# Fitting a helical minibinder to the loops of a redox protein

How does a helix grip a surface made largely of loops? This site on a C_GCAxxG_C_C family probable redox protein from Bacillota mixes exposed backbone, a histidine, some nonpolar side chains and several flexible lysines and arginines. Water already suits the polar groups well, so a binder must make up for the hydrogen bonds it displaces.

Target sequence: MDELLLRSHELRDDPEVHYNCAQGVFIPFAEKKGLTKQQAFDIAQNFGGGMRAGMTCGAITGGLMALGLYGVGEPKDAVAFIQKISSLHGGRTQCRDLLAAEVTSKEQKKPHCDGMVYEAVEVVEEMLRERGIEI

Starting minibinder, 73 residues: HIPSKEELYEIASEMEKEVRKAFKVKPSPALNDFIDDLEDIYSEIVRASGEELEEVLEELEEIKEAFVKWLNQ

In silico complex, binder last:
Amino acid sequence: MDELLLRSHELRDDPEVHYNCAQGVFIPFAEKKGLTKQQAFDIAQNFGGGMRAGMTCGAITGGLMALGLYGVGEPKDAVAFIQKISSLHGGRTQCRDLLAAEVTSKEQKKPHCDGMVYEAVEVVEEMLRERGIEI
Amino acid sequence: HIPSKEELYEIASEMEKEVRKAFKVKPSPALNDFIDDLEDIYSEIVRASGEELEEVLEELEEIKEAFVKWLNQ
């Protein structure tokens, strides 16, 4: 397990602080870029739970924030990231749609969201590597 | 009485504050389930209208009861 993925697991499994899905994706990348954990926490806090409204999945918005932070901000790159994630999930991007399709009990929500977070971390890493960007 | 969205947001946000305080007093991964429940509530409030708002209030009351019970174990 690479360093950023391990960091994301540490955040999502933290017994003393709840990090939402956007934070779970964004914080590892932000810290490597020199932001403090608190700065990254605050930047991403409103994007969890589909921007607090069941809209775009926090793992997707967190990934977009990470890409932007590292200079990957062309429209085609943002769309490519979204499509890499959504193609694995029946074209779904909305938190409420993903939950309705993939979660059958309350106990399965966190494992589902953790999966989205770790998937997003890996896809961001892949896209940065493809573009010769060091993390 | 059918609650307003504002009333539901106030109830949910106050409960979230209490859950987050509980992480410090009785740290447990199980507390994430309550945060997850509240995330669902926020999404439901966005979509709810009319008597659906009363159903959201009932769900909030169930979450609160479960949280209080968990905290007192």
């Amino acid at each position: 397990m690479d360093e950023l993925l391990l960091r994301s697991h540490e955040l999502r499994d933290d017994p003393e602080v709840h990090y939402n899905c956007a934070q779970g994706v964004f914080i590892p990348f932000a810290e490597k870029k020199g932001l403090t954990k608190q700065q990254a926490f605050d930047i991403a806090q409103n994007f969890g739970g589909g921007m607090r409204a069941g809209m775009t999945c926090g793992a997707i918005t967190g990934g977009l924030m990470a890409l932007g932070l590292y200079g990957v901000g062309e429209p085609k790159d943002a769309v490519a990231f979204i499509q890499k994630i959504s193609s694995l999930h029946g074209g779904r991007t909305q938190c409420r749609d993903l939950l309705a399709a993939e979660v059958t009990s309350k106990e399965q929500k966190k494992p589902h969201c953790d999966g989205m977070v770790y998937e997003a971390v890996e896809v961001v890493e892949e896209m940065l590597r493809e573009r010769g960007i060091e993390i | 009485h059918i609650p307003s969205k504002e009333e539901l947001y106030e109830i949910a946000s106050e409960m979230e504050k209490e859950v987050r305080k509980a992480f410090k007093v009785k740290p447990s991964p199980a507390l994430n389930d309550f945060i997850d429940d509240l995330e669902d509530i926020y999404s439901e409030i966005v979509r709810a209208s009319g008597e659906e708002l009363e159903e959201v209030l009932e769900e909030l009351e169930e979450i609160k009861e479960a949280f209080v019970k968990w905290l007192n174990q």

Every structure and binding effect here is computed, not measured. Each mutant is made from the best design so far and compared with it.

## Facing target H18 and K109

How does N32H, in the binder's second helix, compare with the starting design in affinity?

Result: It is predicted to bind better, and N32H is carried forward. Binder N32 hydrogen-bonds to target H18 and rests against target K110. Histidine keeps these contacts, lays its ring against H18 and adds a hydrogen bond to the target's D14 backbone. A ring that both packs and hydrogen-bonds seems to suit this loop. Further along, binder E39 gains a bond to the target's G49 backbone, while binder S43 meets target A53 and bonds to the G54 backbone.

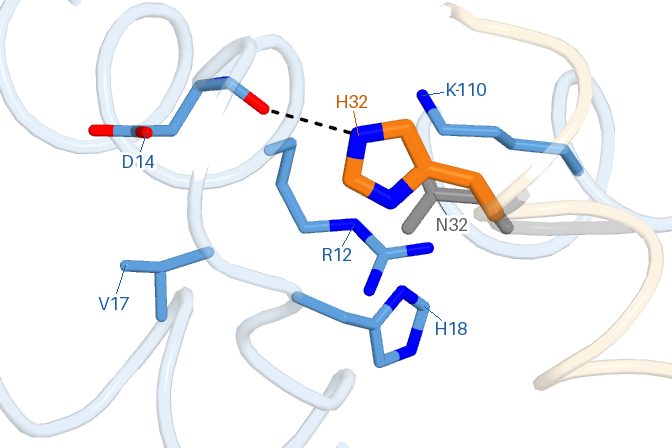
N32H, with the old side chain in gray, the new one in orange and target residues including D14, H18 and K110 in blue. The close-ups each come from a single predicted structure, whose polar contacts are dashed; the discussion ignores those that don't recur across predictions.

Say we put E39M into the same helix. Gain, loss, or no real change in binding?

Result: A predicted loss. Binder E39 forms a salt bridge with target K109, lies against target G49 and hydrogen-bonds to its backbone. Methionine has similar reach but no charge, and it finds no lasting contact. Binder D40 also stops packing against K109.

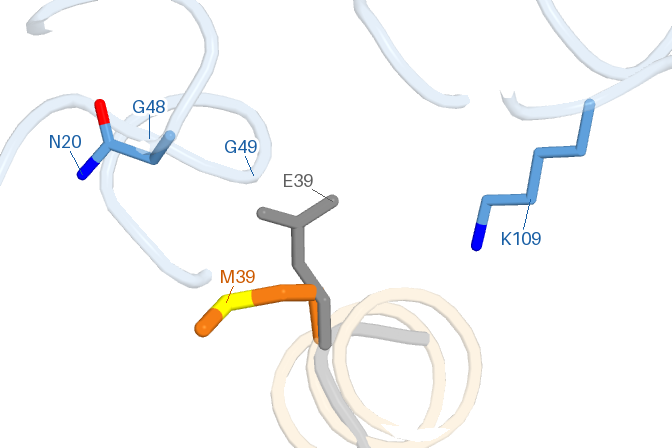
E39M beside target N20, G48, G49 and K109.

Would E39Y make the binder worse or better?

Result: Worse, by prediction. Tyrosine lies against target N20 and G49 but gives up the salt bridge and backbone hydrogen bond. Binder S43 and R47 also lose contacts with the target's A53–G54 stretch. The ring's packing apparently cannot replace glutamate's polar interactions.

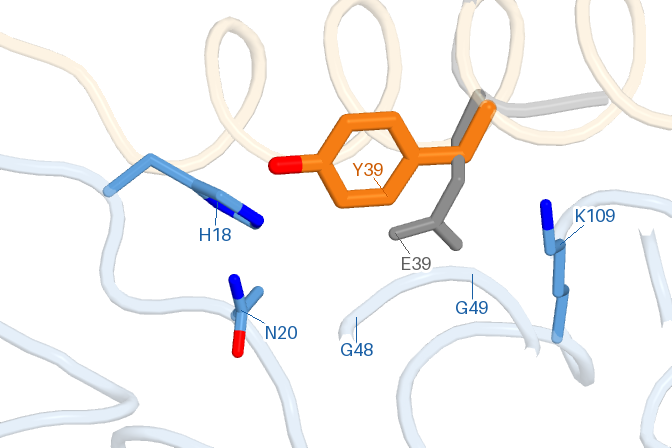
E39Y with target N20, G49 and K109.

How does H32Y measure up against the best design so far?

Result: Its predicted binding falls far short. The complex cannot be modelled with confidence, so there are no new contacts to interpret. Tyrosine may be too long, or lack suitably placed polar atoms, to bridge target D14 and H18 as histidine does.

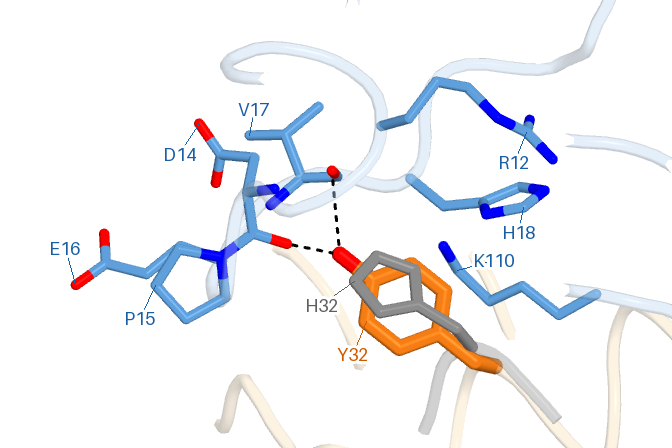
H32Y with the target's D14–H18 loop and K110.

Suppose we make H32N/E39F. Gain, loss, or little change?

Result: A large predicted loss. Asparagine still hydrogen-bonds to target H18 but loses the packing against it and the bond to target D14. Phenylalanine touches target N20 and G49 without glutamate's polar contacts, and binder D40 and S43 lose contacts too. Both mutations plausibly contribute.

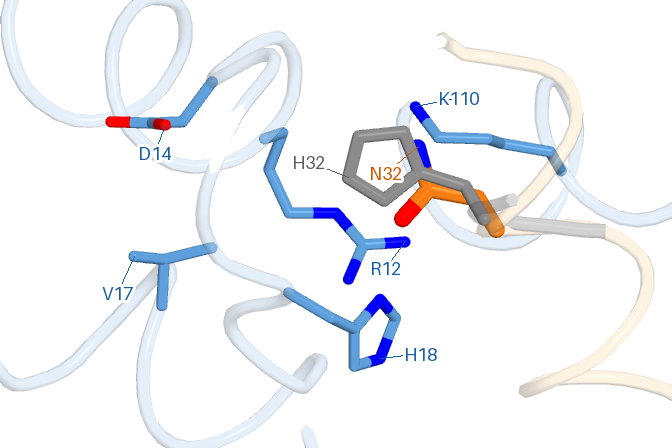
H32N beside target D14, H18 and K110.

## The target's R96 edge and the binder's first helix

Hypothetically, would E39Q/R47H loosen the binder's hold on the target or tighten it?

Result: The computed binding is weaker. Glutamine resembles glutamate without the charge, yet it only grazes target R52 and leaves G49 and K109. Binder H47 keeps arginine's bond to the target's A53 backbone and its packing against R96, and trades a close like charge for a hydrogen bond to R96. Given the earlier E39 mutants, glutamine is the likelier cause, though the pair does not isolate it.

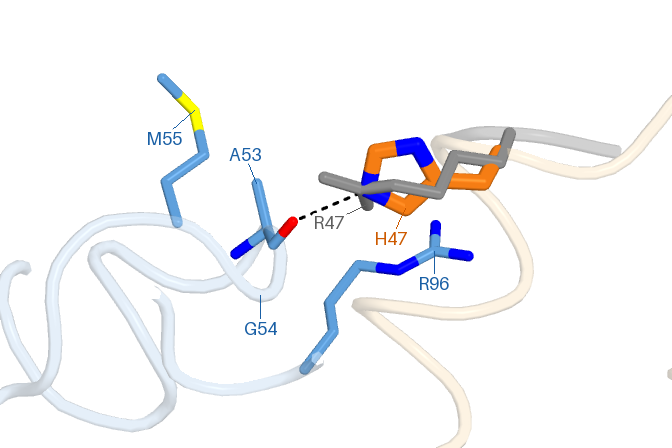
R47H with target A53, G54, M55 and R96.

How does R47D compare in affinity with the best design so far?

Result: A close match in prediction, and it is not kept. Aspartate turns the like-charge pairing with target R96 into a salt bridge, but loses the packing against R96 and the bond to the target's A53 backbone. These effects may cancel.

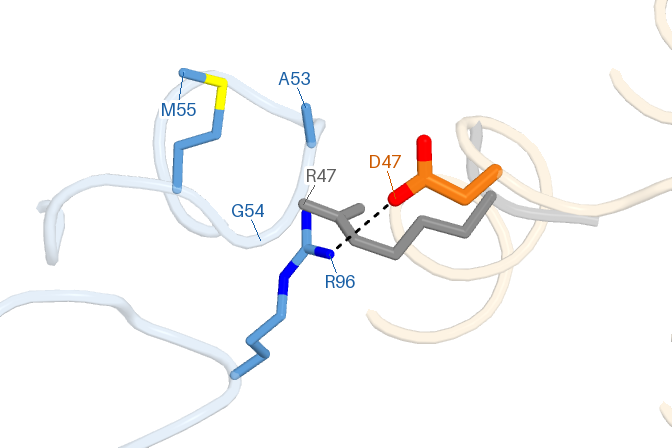
R47D with target A53, G54, M55 and R96.

Say we introduce R20L/K24R in the first helix. Gain, loss, or no real change?

Result: A large computed loss. Binder R20 hydrogen-bonds to the target's H18 backbone, which a leucine side chain cannot do. Position 24 has no lasting contact as lysine or arginine, so suspicion falls on R20L, without proof. Binder E39 also loses its bond to target G49, and binder S43 its hold on target A53 and G54.

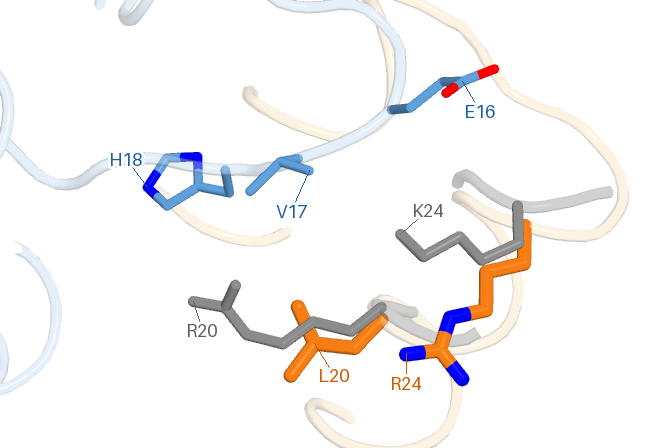
R20L/K24R near target E16, V17 and H18.

## Along the binder's second helix

Would V46W weaken binding or strengthen it?

Result: Stronger binding is predicted, and V46W joins N32H in the best design so far. Valine touches only target A53, whereas tryptophan also reaches M55. Its broad ring probably buries enough nonpolar surface to outweigh the hydrogen bonds that binder S43 and R47 lose to the target's backbone.

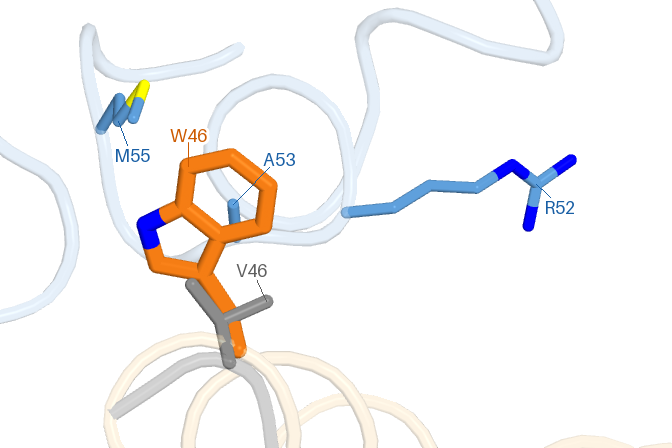
V46W beside target R52, A53 and M55.

How does S43L, one helical turn away, compare with this design?

Result: It falls short in predicted affinity. Serine now only brushes target R52, A53 and G54, while leucine packs against A53, G54 and R96. The added contacts do not explain the loss, though a bulky group might crowd the loop or screen its polar backbone from water.

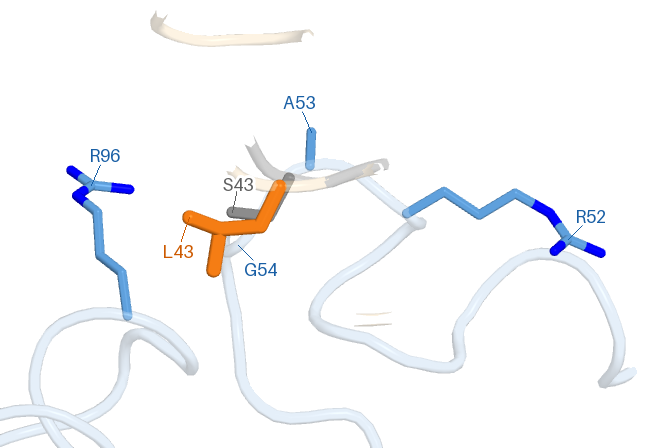
S43L among target R52, A53, G54 and R96.

Suppose we try R20L/D37P, with a mutation in each of the two helices. Gain, loss, or neither?

Result: A large predicted loss, with no reliable model of the complex. Leucine cannot make R20's bond to the target's H18 backbone, and proline cannot make D37's salt bridge to target K106. Proline also lacks the backbone NH that a helix uses, so it may distort the second helix. The share of each mutation is unknown.

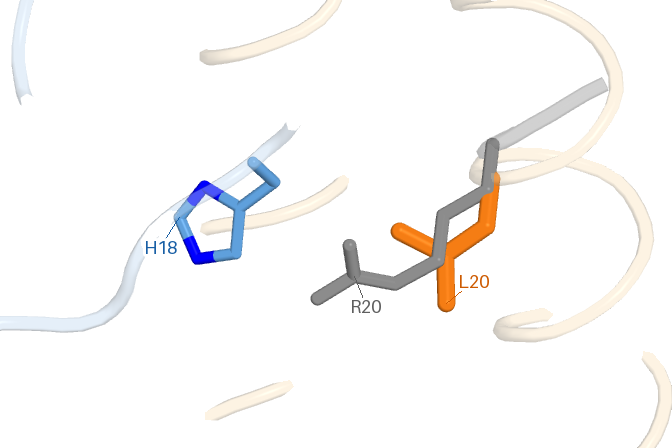
R20L near target H18.

Would Y42D make this a better binder or a worse one?

Result: Neither, by prediction, so Y42 stays. Tyrosine and aspartate both merely skim target R52. Placing an opposite charge nearby does not guarantee a salt bridge.

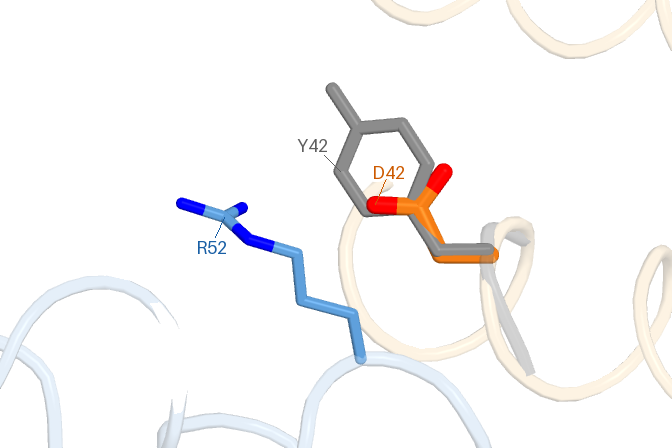
Y42D beside target R52.

How does I35N/Y42E fare against the best design so far?

Result: It is predicted to bind less well. Glutamate, longer than aspartate, does form a salt bridge with target R52. Asparagine still touches target H18, as isoleucine does, but binder R20 loses its bond to the H18 backbone. Poorer nonpolar support around H18 may outweigh the new bridge, although neither mutation is tested alone.

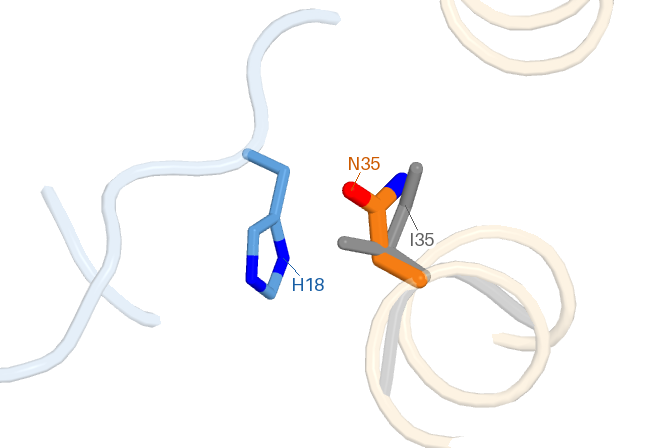
I35N beside target H18.

## The target's P15–V17 and G49–G54 stretches

Say we build in F23L/R47H. Gain, loss, or no real change?

Result: A predicted gain, and both mutations are carried forward. In the first helix, binder F23 lies against target P15, E16 and H18, whereas the smaller leucine touches E16 and V17. Binder P27 now settles against P15 and E16, and binder H32 bonds to the P15 backbone while leaving target K110. This suggests a snugger fit to the loop.

Meanwhile, binder H47 packs against target R96 and hydrogen-bonds to it. Histidine is usually neutral, so it probably relieves the repulsion between arginines. The credit belongs to the pair.

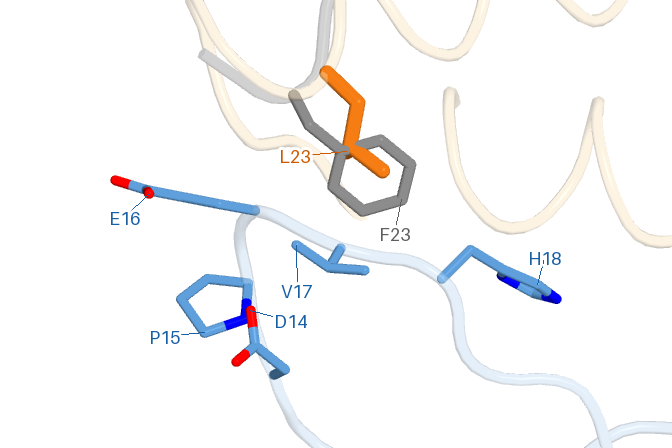
F23L with target P15, E16, V17 and H18.

Would the neighboring mutation K24Y help or hurt binding?

Result: The prediction is about the same, and K24 stays. Lysine grazes target E16 and V17, and tyrosine only grazes E16, as befits a position at the rim. Binder H47 gains a bond to the target's A53 backbone, while binder D36 stops packing against target K109.

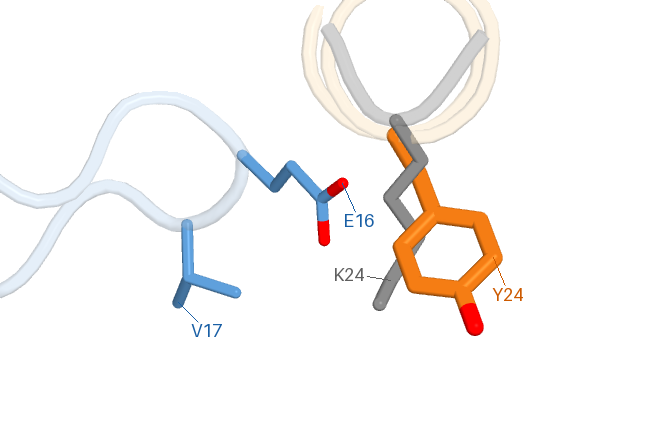
K24Y near target E16 and V17.

How does E39A/S43F compare in affinity with the best design so far?

Result: It is predicted to fall short. Binder S43 touches target A53; phenylalanine also reaches G54 and R96, and its backbone hydrogen-bonds to that of target R52. Alanine, however, loses E39's contacts with target G49 and K109, and binder D36 and D40 loosen around K109. Either mutation could be responsible, since both positions have resisted other changes.

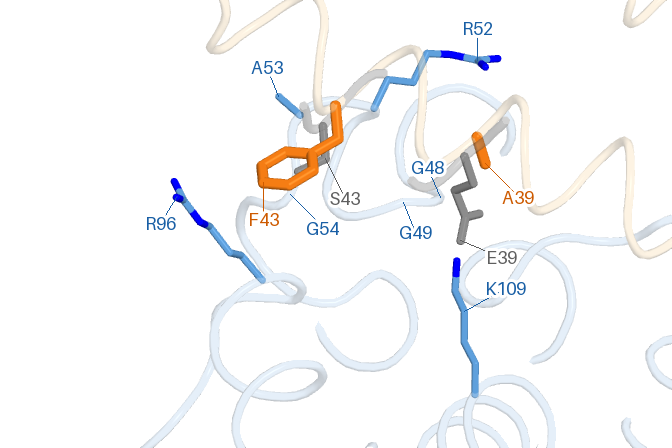
E39A/S43F with target G49, R52, A53, G54, R96 and K109.

## The whole interface

The best design overall carries F23L/N32H/V46W/R47H. It is predicted to bind far better than the start, and its interface is modelled with confidence.

Final sequence: HIPSKEELYEIASEMEKEVRKALKVKPSPALHDFIDDLEDIYSEIWHASGEELEEVLEELEEIKEAFVKWLNQ

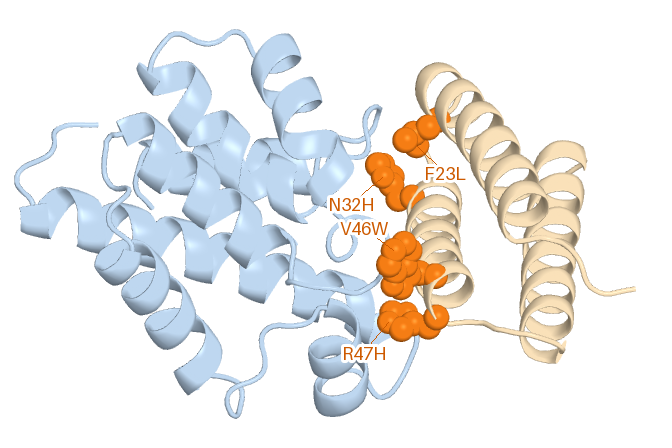
The final complex, with the target in pale blue, the binder in pale orange and side chains that differ from the start as orange spheres.

What does this target want from a binder? Around target H18, the predictions favor a mix of hydrogen bonding and packing: histidine at binder position 32, arginine at 20 reaching the backbone, and probably a nonpolar side chain at 35. Facing the target's lysines they favor acids, above all glutamate at 39, which links K109 to the G49 backbone. Binder D36 and D40 also engage K109, and D37 pairs with K106.

At the edges, the predictions favor a large aromatic side chain at 46 to reach target M55, along with the combination of leucine at 23 and histidine at 47. Position 43 seems best kept small, while 24 and 42 tolerate the single changes tried.

They argue against replacing E39 with an uncharged residue or placing tyrosine at 32 and, on the evidence of paired mutations, against removing R20 or putting proline in the second helix. Extra packing or a new salt bridge does not by itself improve predicted binding, so weigh each new contact against those it displaces.